The target is a DUF4325 domain-containing protein from Clostridium.

Target sequence: MKEIIVRDILKSNVAISKDDGDIVFNQIKTEIENKNSILIDFKNIDLINTAFLNNAIGKIYFIPIEKRMDTTVRIVNFPLEVMELLEEVINTAKEKASITEDA

Starting antibody heavy and light variable domains, each numbered sequentially along its chain: VH: EVQLQQSGPGLVKPSQTLSLTCAISGDSITRNFVKWNWIRQSPSRGLEWLGRTRYRLRWKNDYAVSVKSRITINPDTSKNQFSLQLNSVTPEDTAVYYCARSDGGKSYDLWGVALDVWGQGTMVTVSS VL: QAVVTQPASVSGSPGQSITISCTGTSSDVGGLENVSWYQQHPGKAPKLIIYETSKRPSGISYRFSGSKSGNTASLTISGLQAEDEANYYCSSIYDVPSFGGGTKVTVL

None of these binders has been made or assayed, so every structure and binding effect here is a prediction.

The first design changes heavy tyrosine 108 to glutamine, in CDR-H3. The tyrosine packs against the target's helical residues Glu87 and Ile90, while its backbone hydrogen-bonds to the backbone of target Ile75, in a strand. Computed binding goes down sharply, and the starting design remains the baseline. The variant cannot be placed on the target with confidence, so its contacts are unknown. Glutamine has the same backbone groups as tyrosine, which suggests that the loss comes from the side chain: a flexible amide is a poor replacement for a broad ring lying against a helix.

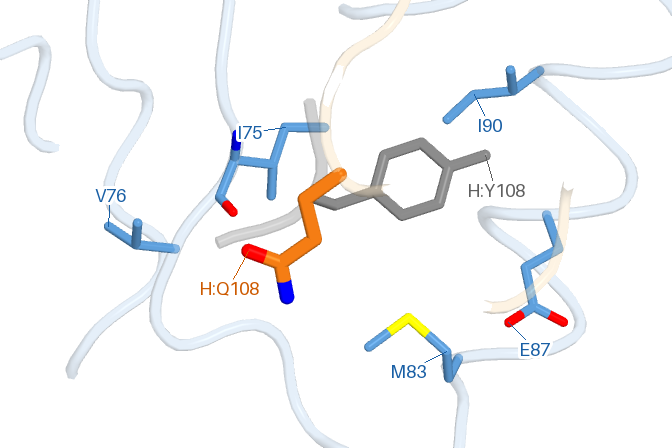
Heavy tyrosine 108 to glutamine beside target Ile75, Glu87 and Ile90, with the old side chain in gray, the new one in orange and target residues in blue. Throughout, dashed lines are the polar contacts of just the one model drawn; the description keeps to bonds found in a majority of the models.

The next design pairs heavy leucine 57 to tyrosine, in CDR-H2, with heavy tryptophan 111 to isoleucine, in CDR-H3. Leu57 rests on target loop residues Leu80 and Glu81. Trp111 lies against target Ile60, Tyr61, Arg68 and Val73, and hydrogen-bonds to the backbone of Thr71. The modelled interaction gets much weaker, with no reliable binding arrangement, and the pair is discarded. Isoleucine has neither the area of tryptophan's indole ring nor its hydrogen-bond donor, and tyrosine may crowd the space that leucine fills. Either substitution could be responsible.

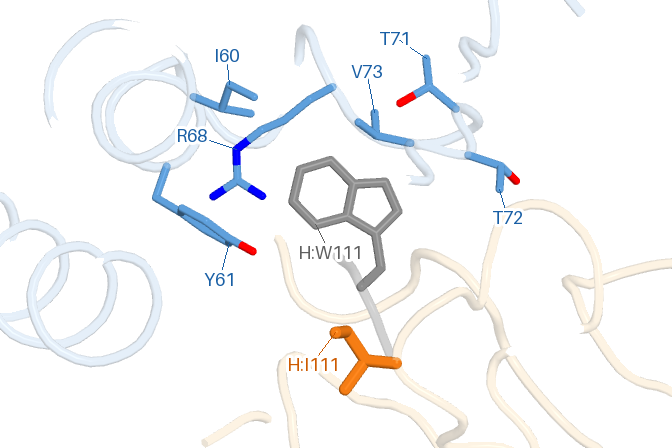
Heavy tryptophan 111 to isoleucine, overlaid on the earlier pose, among target Ile60, Tyr61, Arg68, Thr71 and Val73.

In CDR-H1, we change heavy phenylalanine 33 to valine. The phenylalanine ring touches Met83, on a target helix. Computed binding falls steeply, and the baseline stays as it is. There is no dependable structure to inspect, but valine is probably too short to reach the methionine, and the ring may also support the neighboring antibody loops. Keeping a side chain hydrophobic does not ensure that it fills the same space.

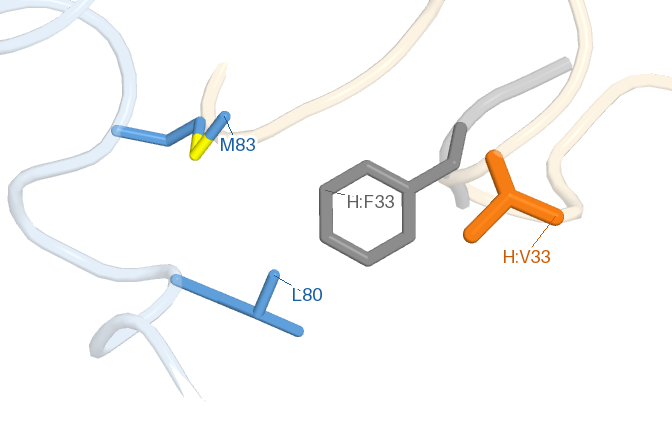
Heavy phenylalanine 33 to valine, superimposed on the earlier pose, near target Leu80 and Met83.

Now take heavy alanine 114 to proline, at a CDR-H3 position with no consistent contact with the target. The modelled interaction gets stronger, and this design becomes the baseline. Proline makes no regular contact either, so the interface does not explain the gain. One possibility is that its ring, which restricts backbone rotation, helps hold the loop in the shape it uses to bind.

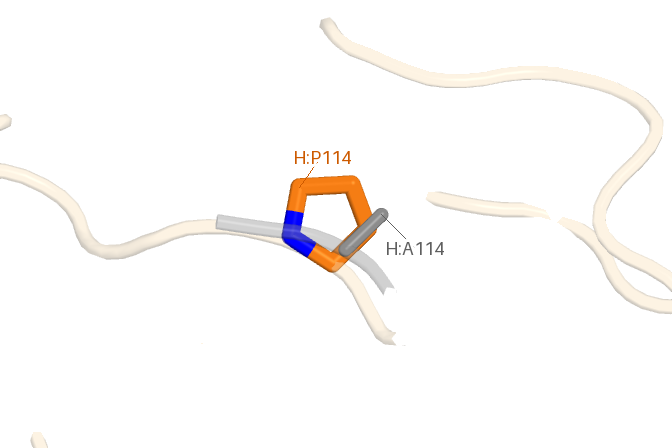
Heavy alanine 114 to proline, with no target residue near enough to be drawn.

With Pro114 in place, a design combines heavy serine 107 to methionine and heavy tryptophan 111 to methionine. Ser107 sits against Arg74 on the target strand, while Trp111 covers target Ile60, Tyr61, Arg68 and Val73 and hydrogen-bonds to Thr71. Computed binding drops a long way, and neither substitution is kept. How this variant would sit on the target is uncertain. Both designs that remove Trp111 fare badly, which points to a need for its large, flat ring, although each carries a second substitution that could share the blame.

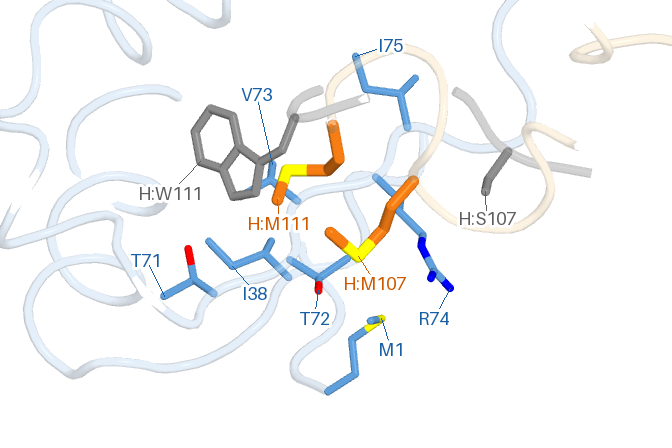
Heavy serine 107 to methionine and tryptophan 111 to methionine, laid over the earlier pose, beside the target strand from Thr71 to Ile75.

Heavy leucine 57 to alanine shortens the side chain that rests on target Leu80 and Glu81. The modelled interaction weakens, so leucine stays. Alanine no longer keeps in touch with the target, and elsewhere light Glu33 loses its packing against target Ile65. The simplest reading is that leucine supplies useful nonpolar contact with this loop, which a methyl group cannot reach.

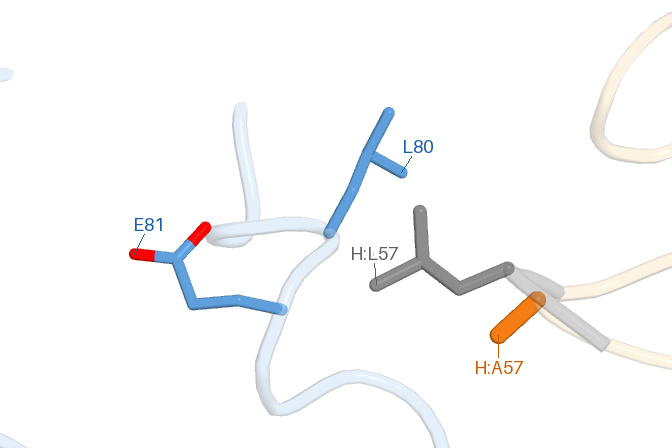
Heavy leucine 57 to alanine next to target Leu80 and Glu81.

Consider heavy leucine 110 to valine, in CDR-H3. Leucine nestles among target Ile60 and Tyr61, from a helix, and Val73 and Ile75, from the strand. Its backbone also hydrogen-bonds to Tyr61 and to the backbone of Val73. Computed binding goes down by a wide margin, and the substitution is dropped. Valine preserves the hydrogen bonds and most of the packing, but no longer reaches Ile60. This pocket seems to need a close fit, and valine, one carbon smaller and branched nearer the backbone, probably leaves a gap.

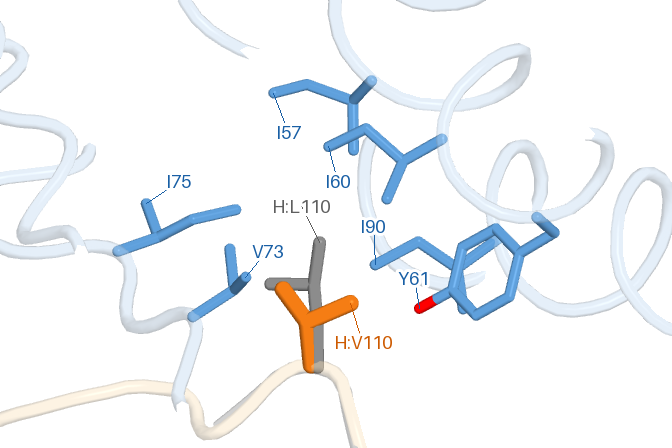
Heavy leucine 110 to valine among target Ile60, Tyr61, Val73 and Ile75.

Moving to CDR-L3, we change light tyrosine 94 to histidine. The tyrosine's backbone makes a hydrogen bond to the target's Lys94, a helical residue that happens to share its number. The result is a weaker modelled interaction, and the baseline is unchanged. Histidine packs against the lysine without that hydrogen bond, and the salt bridge between light framework Lys68 and target Asp70 also disappears. The smaller ring may let the light chain settle differently, disturbing contacts some distance away.

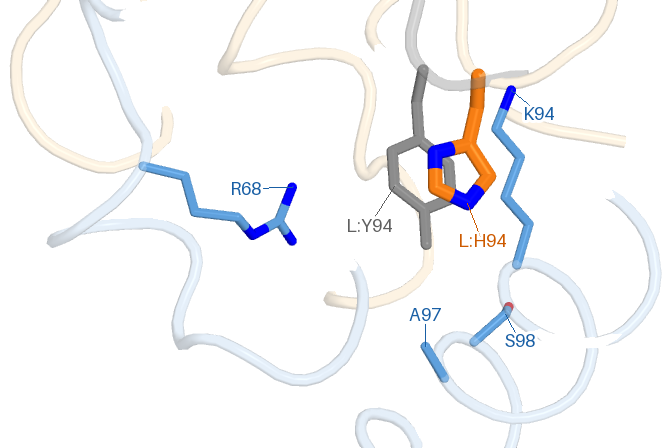
Light tyrosine 94 to histidine near target Arg68, Lys94 and Ser98.

Another design joins heavy arginine 54 to methionine, in CDR-H2, with light serine 27 to aspartate, in CDR-L1. Arg54 forms a salt bridge with target Glu87, whereas Ser27 only grazes target Glu101. Computed binding goes down, and the pair is set aside. Met54 just brushes Glu87, and Asp27 remains in marginal contact with Glu101. Heavy Lys60 gives up its packing on target Glu84 and takes over the salt bridge to Glu87. Placing a negative charge near Glu101 may be costly, as may the rearrangement in CDR-H2, but this design cannot separate the two.

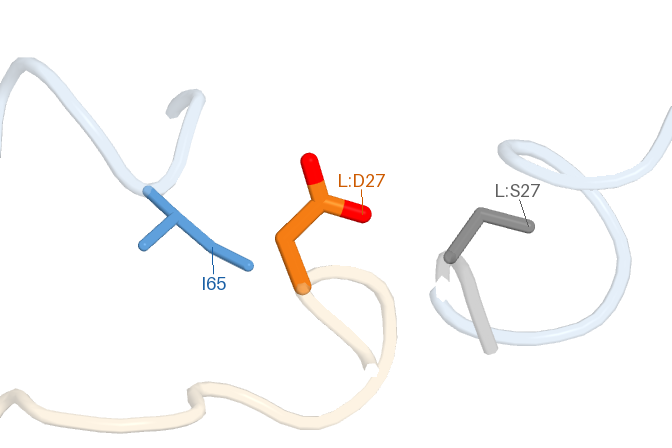
Light serine 27 to aspartate, with the earlier binder overlaid on the new pose and target Ile65 shown.

Next come light glutamate 33 to isoleucine, in CDR-L1, and light valine 96 to proline, in CDR-L3. Glu33 packs against target Ile65 and forms a salt bridge with Arg68, while Val96 has no lasting contact with the target. Computed binding goes up, and both substitutions enter the baseline. Ile33 keeps the contact with Ile65 and gives up the salt bridge, Pro96 stays clear of the target, and light Asp28 now lies near the similarly charged target Asp102. A nonpolar partner may suit Ile65 better than a carboxylate does, or proline may steady its loop. The gain can be credited only to the pair.

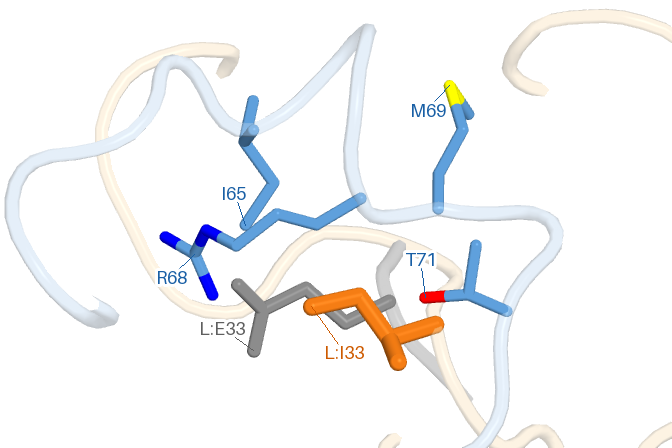
Light glutamate 33 to isoleucine beside target Ile65, Arg68 and Met69.

We return to CDR-H3 with heavy leucine 110 to tryptophan, at the site enclosed by target Ile60, Tyr61, Val73 and Ile75. The modelled interaction becomes far weaker, and leucine is retained. No trustworthy arrangement of the complex emerges. The indole is probably too bulky to fit while the backbone stays paired with the target strand. Taken with valine, this suggests a pocket that is selective for size and shape in both directions.

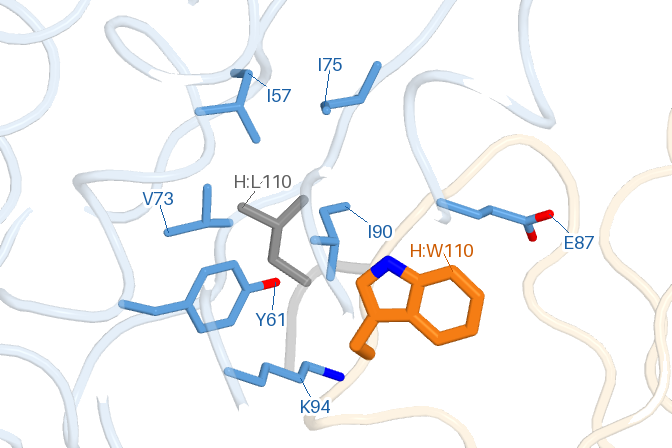
Heavy leucine 110 to tryptophan, superimposed on the earlier pose, among target Tyr61, Val73, Ile75 and Ile90.

Heavy arginine 54 to tyrosine replaces a side chain that both packs against target Glu87 and forms a salt bridge with it. Computed binding is essentially unchanged, and the baseline keeps arginine. Tyrosine makes only glancing contact with Glu87, so this salt bridge appears to be dispensable. Charged groups give up favorable contact with water when they pair, and the net benefit can be small. The result also cautions against blaming the earlier methionine design on the loss of this bridge alone.

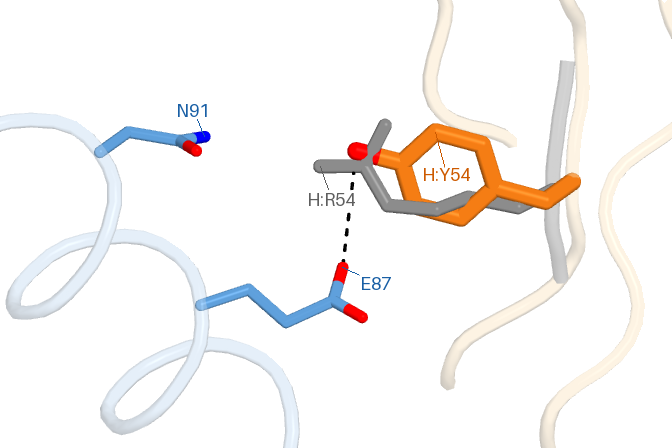
Heavy arginine 54 to tyrosine near target Glu87 and Asn91.

In CDR-L3, light aspartate 95 to tyrosine alters a residue that hardly touches target Lys94 in the current baseline. The modelled interaction gets weaker, and aspartate stays. Tyrosine does pack against the lysine, and light Asp28 is no longer close to target Asp102, so the contacts alone do not account for the decline. Aspartate forms a salt bridge with Lys94 in the starting design, and its negative charge may remain useful even at a greater distance.

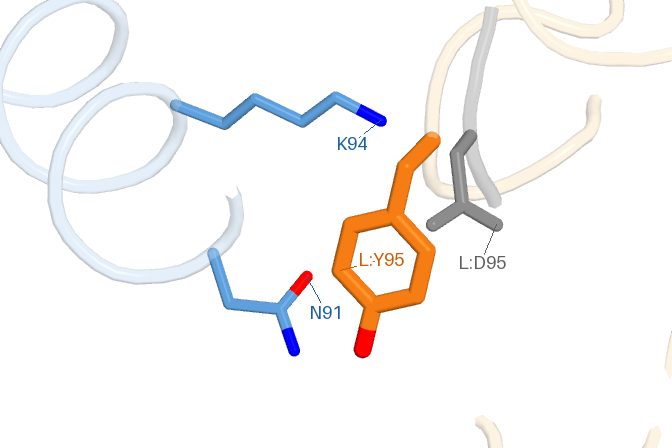
Light aspartate 95 to tyrosine beside target Asn91 and Lys94.

Heavy serine 107 to glutamine lengthens the small polar residue lying against target Arg74. Computed binding holds about level, so the substitution is not carried forward. Glutamine hydrogen-bonds to Arg74 and packs against both it and Val76. Elsewhere, the backbone of light Asp95 gains a hydrogen bond to target Lys94, and light Asp28 moves away from target Asp102. The position evidently has room, but the added contacts may only repay the cost of ordering a flexible side chain and stripping away its water.

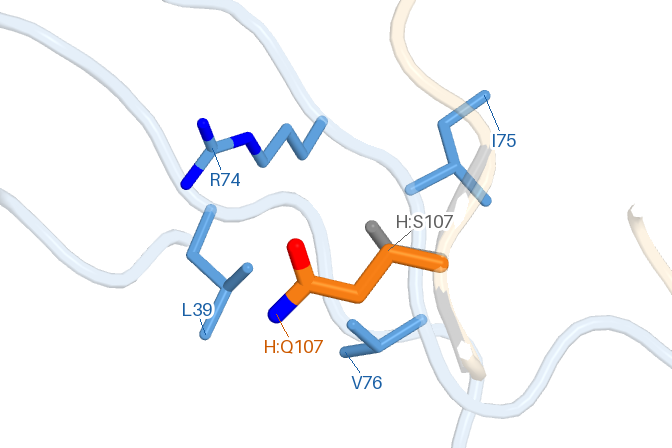
Heavy serine 107 to glutamine beside target Arg74 and Val76.

Back in CDR-H2, we change heavy arginine 56 to isoleucine. The arginine lies against target Met83 and Glu87 and forms a salt bridge with the glutamate. The modelled interaction strengthens, making this design the baseline. Isoleucine packs against Leu80 and Met83, and heavy Phe33 now reaches Leu80 too. Heavy Arg54 loses its packing on Glu87 but keeps its salt bridge, and light Lys55 no longer sits near the positive charge of target Arg74. The likely benefit is a more complete hydrophobic cluster around Leu80 and Met83, which seems to outweigh the lost charge pair.

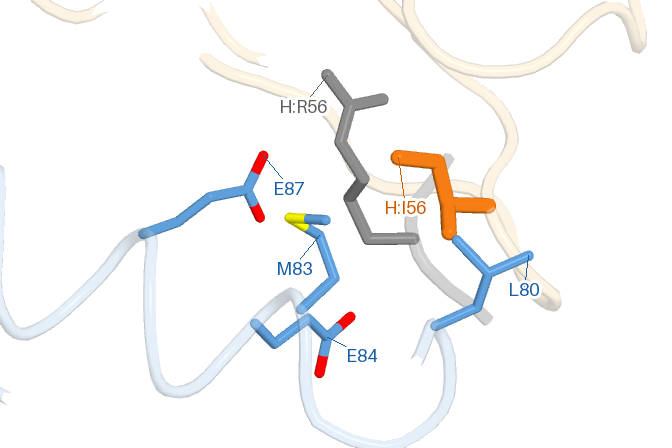
Heavy arginine 56 to isoleucine among target Leu80, Met83, Glu84 and Glu87.

Light aspartate 28 to asparagine, in CDR-L1, removes a negative charge close to target Asp102. Computed binding stays about the same, and the baseline keeps aspartate. The repulsive pairing disappears, and the backbone of Asn28 hydrogen-bonds to target Arg68 and Glu101. These changes do not add up to a clear gain, perhaps because water already screens the repulsion.

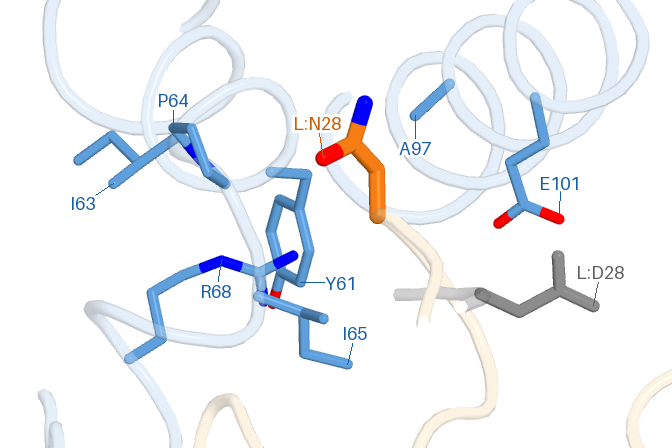
Light aspartate 28 to asparagine, with the earlier binder overlaid on the new pose, near target Ile65, Arg68 and Glu101.

The best design overall carries heavy alanine 114 to proline, heavy arginine 56 to isoleucine, light glutamate 33 to isoleucine and light valine 96 to proline. Its modelled interaction is much stronger than that of the starting design, and its interface is predicted with confidence.

Final sequences: VH: EVQLQQSGPGLVKPSQTLSLTCAISGDSITRNFVKWNWIRQSPSRGLEWLGRTRYILRWKNDYAVSVKSRITINPDTSKNQFSLQLNSVTPEDTAVYYCARSDGGKSYDLWGVPLDVWGQGTMVTVSS VL: QAVVTQPASVSGSPGQSITISCTGTSSDVGGLINVSWYQQHPGKAPKLIIYETSKRPSGISYRFSGSKSGNTASLTISGLQAEDEANYYCSSIYDPPSFGGGTKVTVL

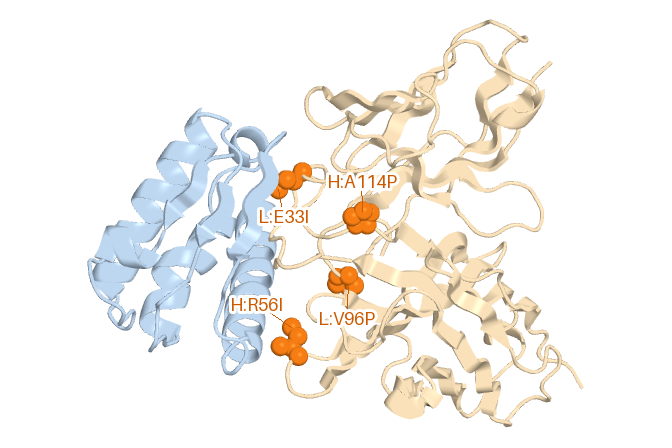
The whole final complex, with the target in pale blue, the binder in pale orange and the side chains that differ from the start as orange spheres.

For this target, the predictions favor well-fitted hydrophobic side chains, anchored by CDR-H3 pairing its backbone with the strand at target Val73 and Ile75. Heavy 110 is best left as leucine, with an aromatic ring at heavy 108 against target Glu87 and Ile90 and, on less direct evidence, tryptophan at heavy 111. The patch at target Leu80 and Met83 favors the nonpolar cluster of heavy Phe33, Ile56 and Leu57. On the light chain, Tyr94 and Asp95 are worth keeping near target Lys94, and Ile33 against target Ile65 is favored together with Pro96. Proline also helps at heavy 114, away from the interface.

The predictions argue against shrinking the main hydrophobic side chains or putting a bulky ring at heavy 110. They give little reason to pursue extra polar contacts at heavy 107 or light 28, or to preserve a salt bridge where a nonpolar residue can pack against a hydrophobic patch instead.